# Substitutions in an antibody Fv modelled against the toxin RelE

The target was the bacterial addiction module toxin RelE: MRVIALSTLKACWENNQALMDAREPALAWYRHVQKANWSTPADVKRDFRNASILRDGRVVFNIAGNKYRLVVWINYAYRVVYIRFIGTHAQYDAIDAQTI

The starting antibody Fv had these sequences: VH: QVQLQQSDAELVKPGASVKISCKASGYSSNNPEYHWAKQKPEQGLEWIGYINPVLGMLKYNEKFKGKATLTADKSSSTAYMQLNSLTSEDSAVYFCKRWFIDHWGQGTTLTVSS VL: DIQMTQSPASLSVSVGETVTITCRASENIEYELAWYQQKQGKSPQLLVYAADALADGVPSRFSGSGSGTQYSLKINSLQSEDFGSYYCQHNYDYPLTFGGGTRLEIK

Folding the sequences together gives this model.
Amino acid sequence: MRVIALSTLKACWENNQALMDAREPALAWYRHVQKANWSTPADVKRDFRNASILRDGRVVFNIAGNKYRLVVWINYAYRVVYIRFIGTHAQYDAIDAQTI
Amino acid sequence: QVQLQQSDAELVKPGASVKISCKASGYSSNNPEYHWAKQKPEQGLEWIGYINPVLGMLKYNEKFKGKATLTADKSSSTAYMQLNSLTSEDSAVYFCKRWFIDHWGQGTTLTVSS
Amino acid sequence: DIQMTQSPASLSVSVGETVTITCRASENIEYELAWYQQKQGKSPQLLVYAADALADGVPSRFSGSGSGTQYSLKINSLQSEDFGSYYCQHNYDYPLTFGGGTRLEIK
């Protein structure tokens, strides 16, 4: 898959040093997804069993266990994973994963 | 459908300050990330920075640190860019943009003239 | 900072011709590149994201390609509405720099 964007992931810990433990798990996710070839939500669930599949290409991943949430929009036709949000569980409660 | 409405064109004197607004409307206004860009006549686009008031995120292009100040009001879904110590080099069209792409604002023309 | 070198700076072409615009990044940007069209006096509009994904409503005569540091936008069978300026932008790392632009004019 093509991931948009690495800069969005980096902003998570570059704006807040207290979130530095997100860095290695998020980059591992990024590298894995770059090599993945997802055609359906089932493919995503196969790679990430604990991912939440939402409507309209939206997916929520857990990063560093349950500490961080990563919300994406997936265009399966073009094999694009577009990062909408990354943050702590508390920050995730302040957004709507389906519409962000 | 999200729409971005920017404030009207400004004509100002050197040394002044200006504050350009960008108001989001529509269901997707819950996506609070705003990017700003500058376009001088006959020149390309320059990325200024972004703000996300919900996540407390703020990033500037180093070139615009001290020139631009980004703020936002989450309750009114409005982002602001203040430009200080204006010179003729600041004369440009300034765009705001949301994360998802059909949502560029219409642009705000700033003219700095003595 | 990642520098984006866009070429050519301008083109003079006729309706029906095929054109290619290129962007070179100073480092690998992993397909994290968008193409914008800007008509005179208007805001930029997205054509392509993630190097080759067409935005909704964009005609299929537009196509993006490339990898690593080298990316291209191709316009097949150019139409009168395609004249204007074109910009690439990467979103791999901050600052999110644009290419210098390409002005596409009627010959």

All structures and outcomes described here reflect how a predictive model saw the interface, and none came from a laboratory measurement.

## Light and heavy loops facing the target's strands

The first step was L:A50Y in CDR-L2 (each chain is numbered sequentially, with H: and L: marking the heavy and light chains and target residues left unprefixed). The alanine lay against R2, I4 and V80, and its backbone hydrogen-bonded to R2. The substitution was strongly disfavored by the calculation, so the starting design remained the parent, the best design so far. The tyrosine touched R2, V3 and I4, but the hydrogen bond and the V80 contact were gone, and L:Y31 no longer reached R2. The ring was probably too bulky for so close an approach.

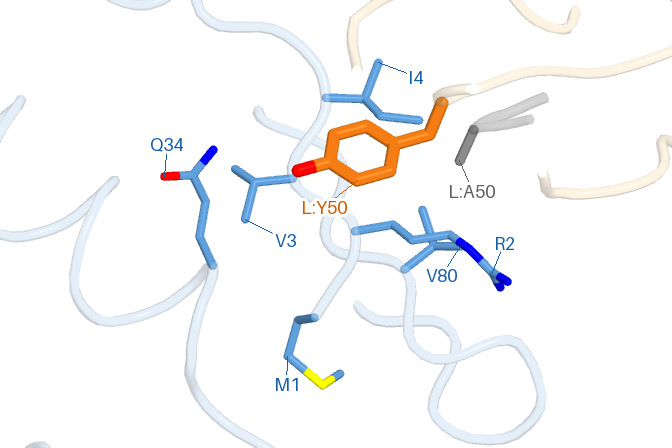
L:A50Y beside R2, V3, I4 and V80, with the old side chain in gray, the new one in orange and target residues in blue. Throughout, dashed lines are the polar contacts of just the one model drawn; the discussion ignores those that don't recur across predictions.

Next, H:F100M replaced a CDR-H3 phenylalanine that rested on W73. This was a predicted gain, and the variant became the parent. The methionine contacted A5 instead, while H:P32 took over from H:N31 against the target's I100. A flexible, unbranched side chain may have fitted this space more easily than a rigid ring.

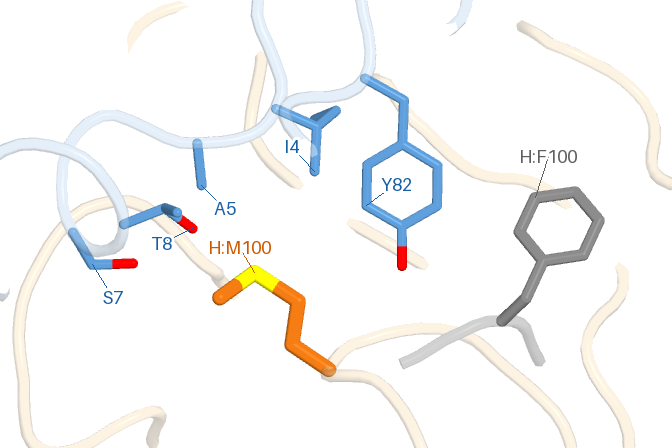
H:F100M near I4, A5 and Y82, with the old binder laid onto the new pose.

H:S29D+H:L55Y altered a CDR-H1 serine with no lasting target contact and a CDR-H2 leucine that lay against F85 and Q91. The pair brought a large predicted loss and was discarded. The aspartate found no partner, the tyrosine touched F85 and I95, and nearby H:M57 parted from N15. The tyrosine's hydroxyl may have suited this largely nonpolar patch poorly, although its effect could not be separated from that of the added charge.

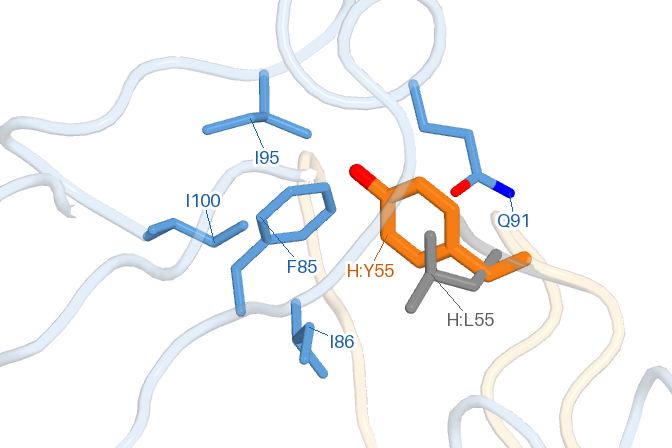
H:L55Y among F85, Q91 and I95.

L:E32I changed a CDR-L1 glutamate that touched I4 and A5 and hydrogen-bonded to both Y30 and the backbone of target residue L6. The variant was expected to be a much weaker binder and was not kept. The model could no longer place the Fv on the target with confidence. Isoleucine's side chain cannot accept hydrogen bonds, which suggested that those of the carboxylate helped anchor the complex.

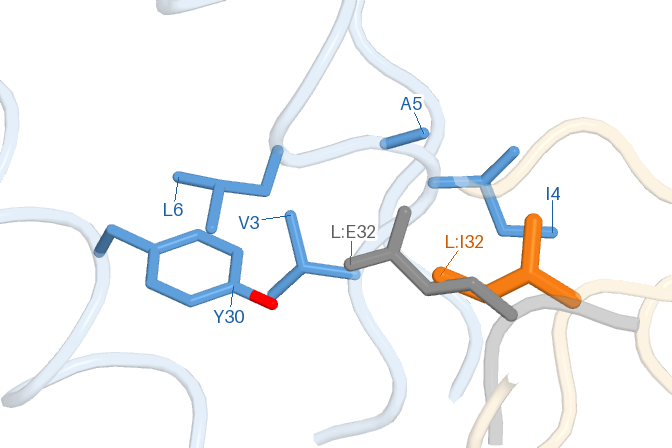
L:E32I with the target's I4, A5, L6 and Y30.

H:L55K put lysine in place of the leucine adjoining F85 and Q91. It was predicted to be highly deleterious, and the parent stood. No reliable binding arrangement emerged, so new contacts could not be assigned. The cost of stripping water from a charged group beside F85 was a plausible cause.

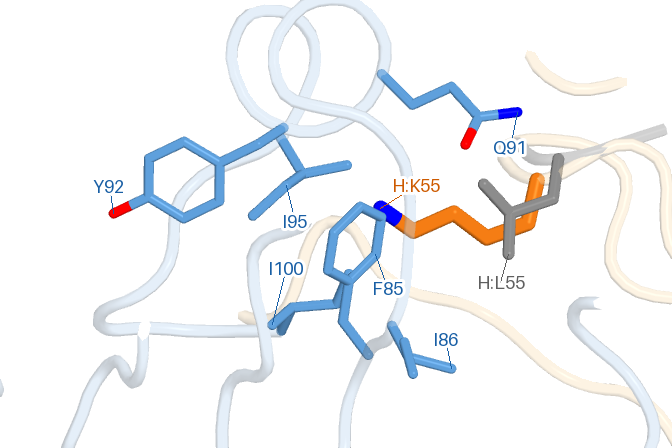
H:L55K near F85, Q91 and I95, with the variant laid onto the earlier design's pose.

## Around the target's N-terminal strand and helix

H:P32V+H:Y50S replaced the CDR-H1 proline that touched I100 and a CDR-H2 tyrosine that only grazed A11 and N15. The calculation favored the pair, and both substitutions were carried forward. Neither new residue held a steady contact with the target. The backbone of H:V54 gained a hydrogen bond to Q91, while H:L55 lost its packing against F85 and Q91. The heavy-chain loops may have settled differently, but the contacts did not clearly explain the gain, and neither substitution could be credited alone.

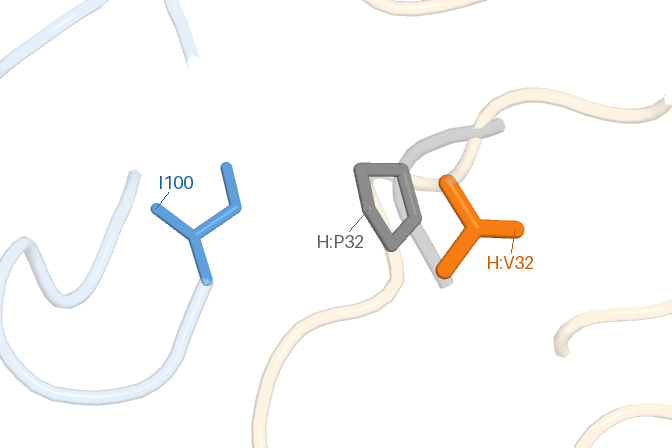
H:P32V and the target's I100.

In CDR-L3, L:D93E lengthened an aspartate that formed a salt bridge with K10 but also sat near the negatively charged E14. The change was predicted to be neutral and was not adopted. Glutamate preserved the salt bridge and avoided the close approach to E14, suggesting that this repulsion had cost little.

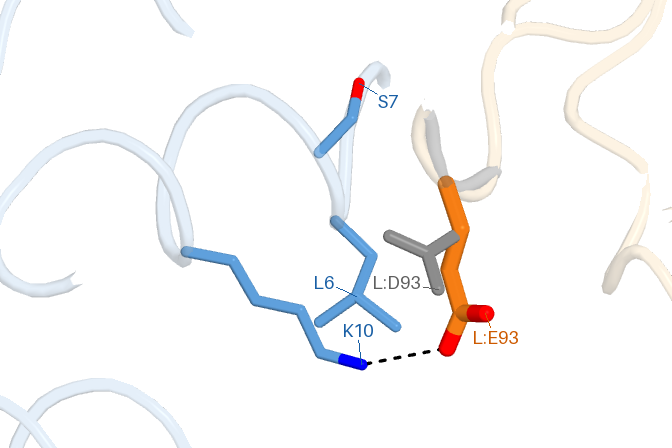
L:D93E alongside the target's L6, S7 and K10.

L:D52W+L:Y92N involved two loops. The CDR-L2 aspartate formed a salt bridge with R2, while the CDR-L3 tyrosine leaned on the target's L6 and shared a backbone-to-backbone hydrogen bond with S7. The result was a large predicted loss, leaving the parent unchanged. The modelled complex was too uncertain for its contacts to be read. Loss of the charge pair, crowding by tryptophan or removal of the tyrosine ring could each have contributed.

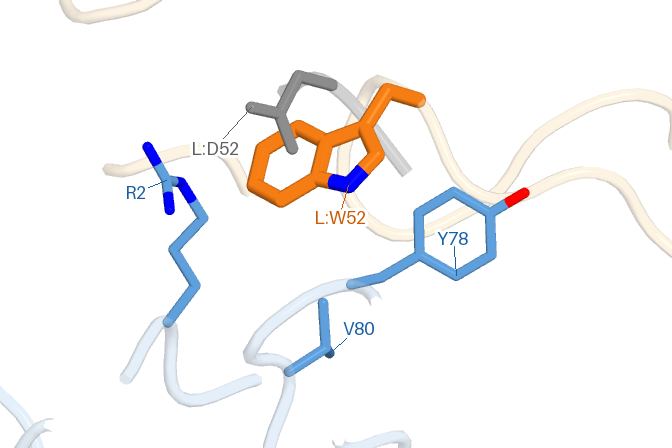
L:D52W with R2, Y78 and V80.

L:N91L exchanged a CDR-L3 asparagine whose only steady contact was a hydrogen bond from its backbone to S7. The substitution was predicted to be beneficial and entered the parent. Leucine retained that bond and added packing against I4. In the heavy chain, H:N31 met I100, H:L55 returned to F85 and H:K59 reached A11, although the bond from H:V54 to Q91 disappeared. A nonpolar side chain probably complemented I4 better than an amide did.

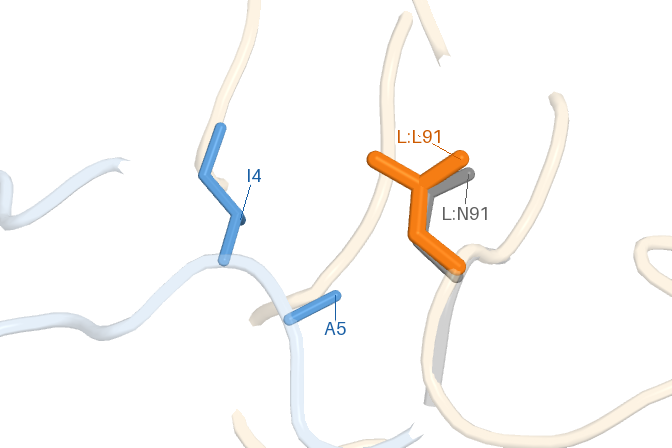
L:N91L next to I4 and A5.

L:Y31G+L:E32D shortened neighboring CDR-L1 residues. The tyrosine lay against R2, and the glutamate ran along V3, I4 and A5 while hydrogen-bonding to Y30 and the target backbone at L6. Expected to be a weaker binder, the variant was set aside. Glycine scarcely reached R2, and aspartate still touched I4 and A5 but made neither hydrogen bond. Charge without sufficient reach thus seemed inadequate at L:32, though the glycine may also have loosened the loop.

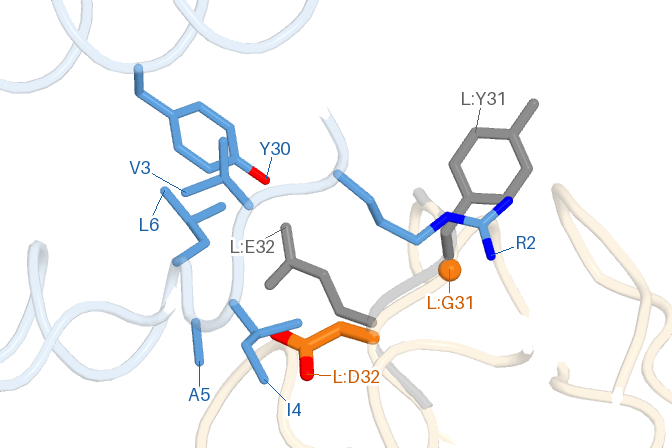
L:Y31G+L:E32D beside the target's R2 to L6 segment and Y30.

## Flanking contacts and the target's C-terminal region

H:L55K+L:Y94H revisited the leucine against F85 and Q91 and also replaced a CDR-L3 tyrosine that touched S7. The combination was strongly disfavored by the calculation and was dropped. The Fv had no dependable placement on the target. Since the lysine alone had done the same in an earlier parent, it was probably sufficient here, and the histidine's effect remained unknown.

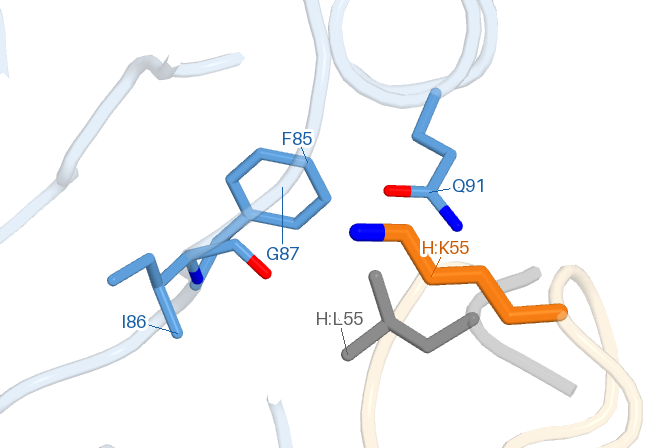
H:L55K near F85, G87 and Q91, with the variant superimposed on the earlier design's pose.

L:A53M enlarged a CDR-L2 alanine that sat against Y78. A large predicted loss followed, and the alanine was retained. Methionine reached V80 as well as Y78, but H:N31 lost I100, H:K59 lost its packing with A11 and H:M100 lost A5, while other contacts formed. The longer side chain may have shifted the whole Fv, so that extra local packing came at the expense of the wider fit.

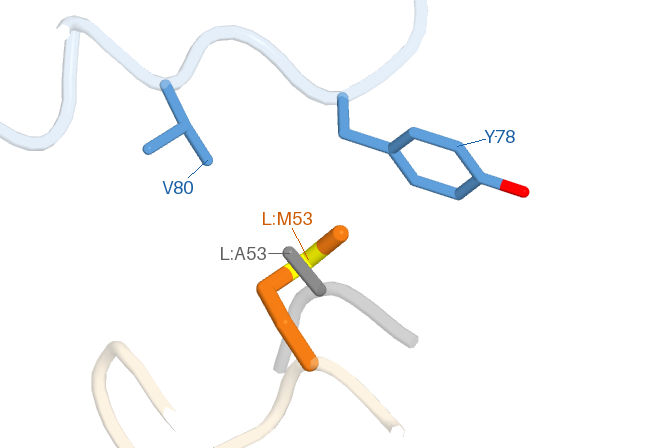
L:A53M with Y78 and V80.

H:S28F placed an aromatic ring in CDR-H1, where serine had only brushed T99. The calculation showed no clear preference, so the parent was kept. The phenylalanine did settle against T99, but a contact at this edge of the interface apparently added little.

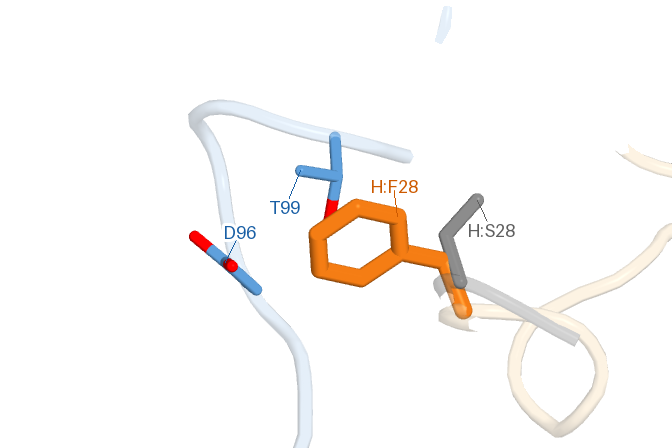
H:S28F near D96 and T99.

L:Y31N changed the CDR-L1 tyrosine lying against R2, this time leaving L:E32 intact. It was predicted to be neutral and was not carried forward. Asparagine maintained the contact, and L:D52 now packed against R2 as well. The aromatic ring therefore appeared dispensable when a smaller side chain could still reach the arginine.

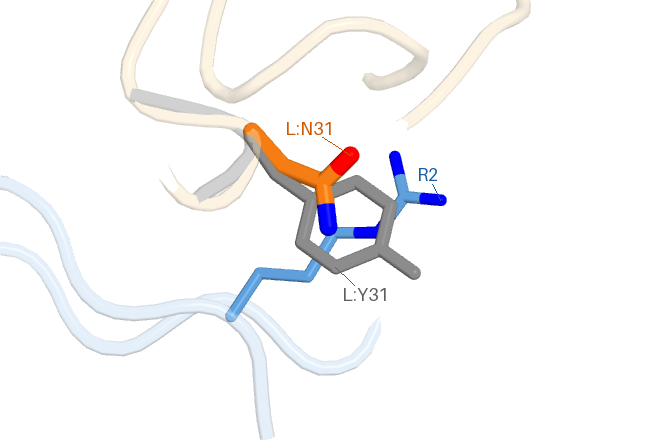
L:Y31N beside R2.

## CDR-H3, CDR-H2 and CDR-L3

H:I101G removed a CDR-H3 side chain that rested on Y82. The substitution was predicted to be deleterious and was rejected. Glycine made no lasting target contact, and its neighbors rearranged: H:W99 moved from R84 and I100 to I4 and A5, while H:M100 moved from A5 to R84. The isoleucine probably both covered Y82 and helped hold the loop in shape.

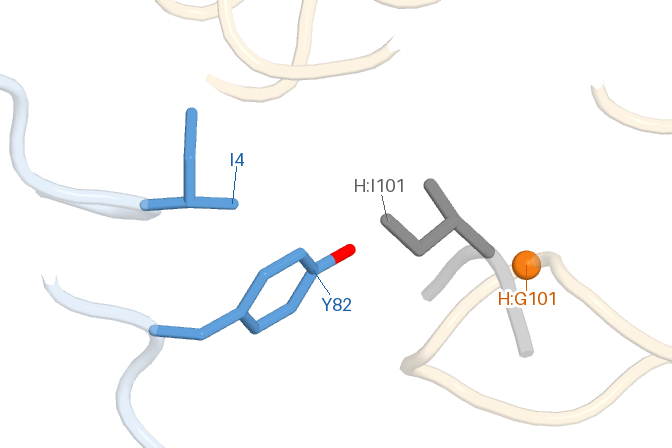
H:I101G with I4 and Y82.

H:L55F introduced a nonpolar ring where leucine contacted F85 and Q91. The variant was expected to bind about as well as the parent, which stayed in place. Phenylalanine kept the contact with F85 but not Q91, and L:L91 lost its packing against I4. Together with the lysine and tyrosine variants, this suggested that the site could accommodate a ring but was less tolerant of charge, and perhaps of a hydroxyl.

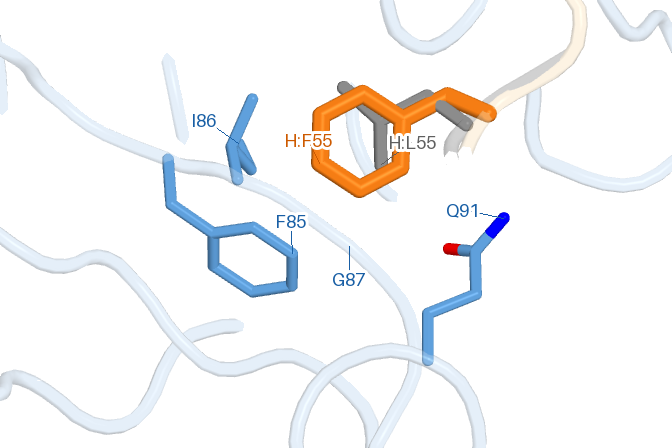
H:L55F among F85, I86, G87 and Q91.

L:Y92F+L:L96R altered the CDR-L3 tyrosine that touched the target's L6 and bonded to S7 through the backbone, along with a leucine that lay just within reach of S7. The pair gave a predicted loss and was not retained. Arginine hydrogen-bonded to S7, but phenylalanine kept neither of the tyrosine's interactions and only skimmed S7. In addition, H:D102 lost its hydrogen bond and packing with Y82. Accommodating the long, charged arginine may have displaced the loops, although a role for the missing hydroxyl could not be excluded.

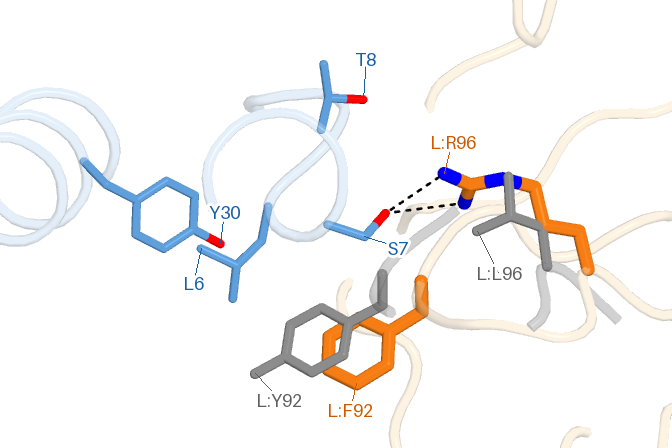
L:Y92F+L:L96R near the target's L6, S7, T8 and Y30.

H:M100Q replaced the CDR-H3 methionine touching A5 with a polar residue of similar length. The predicted effect was neutral, and methionine remained. Glutamine hydrogen-bonded to S7 and T8, and its backbone bonded to Y82. These bonds may have just offset the lost packing and the cost of burying an amide, consistent with flexibility mattering more than polarity here.

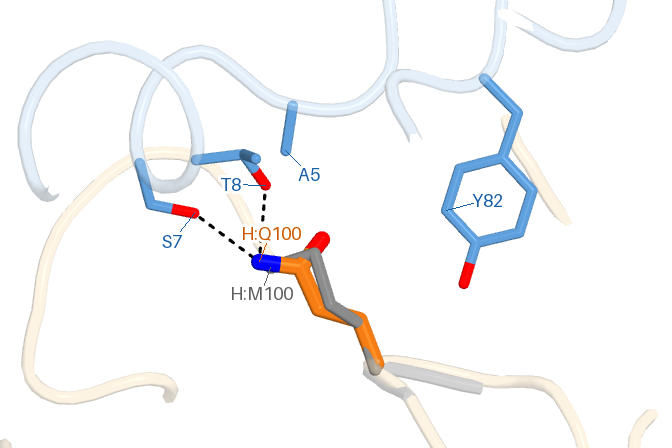
H:M100Q with A5, S7, T8 and Y82.

## The interface as a whole

The best design carried H:P32V+H:Y50S+H:F100M+L:N91L. The calculation strongly favored it over the starting Fv and modelled its interface with confidence.

Its sequences were: VH: QVQLQQSDAELVKPGASVKISCKASGYSSNNVEYHWAKQKPEQGLEWIGSINPVLGMLKYNEKFKGKATLTADKSSSTAYMQLNSLTSEDSAVYFCKRWMIDHWGQGTTLTVSS VL: DIQMTQSPASLSVSVGETVTITCRASENIEYELAWYQQKQGKSPQLLVYAADALADGVPSRFSGSGSGTQYSLKINSLQSEDFGSYYCQHLYDYPLTFGGGTRLEIK

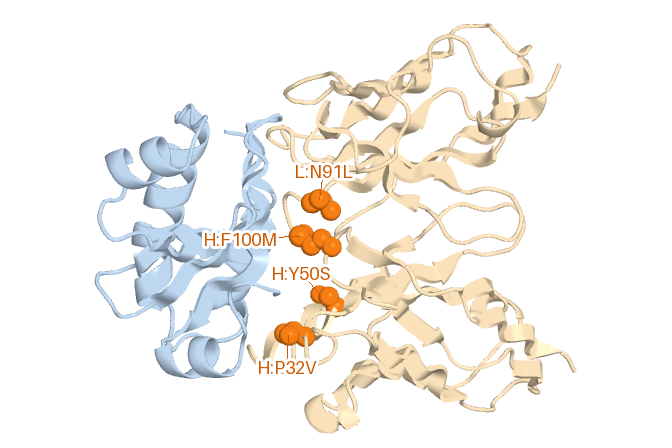
The final complex, with the target in pale blue, the binder in pale orange and side chains that differ from the start as orange spheres.

The predictions favored a light chain fitted closely along the target from R2 to S7. Glutamate was preferred at L:32, where it reached Y30 and the target backbone, and leucine at L:91, against I4. Small residues suited L:50 and L:53. The L:D52 salt bridge to R2 and the contacts of L:Y92 seemed worth preserving, although both residues were changed only in pairs. In the heavy chain, the predictions favored a nonpolar residue at H:55 against F85, flexible methionine or glutamine at H:100, and isoleucine at H:101 against Y82. H:V32 and H:S50 were favored as a pair. H:W99 and H:D102 engaged R84, and L:Y49 covered I4, W73 and V80, but their importance went untested.

The calculation was indifferent to the alternatives tried at H:28, L:31 and L:93, and added contacts alone did not ensure a predicted gain. It argued against bulk at L:50 and L:53, lysine at H:55, glycine at H:101, and replacements for L:E32 that gave up its hydrogen bonds.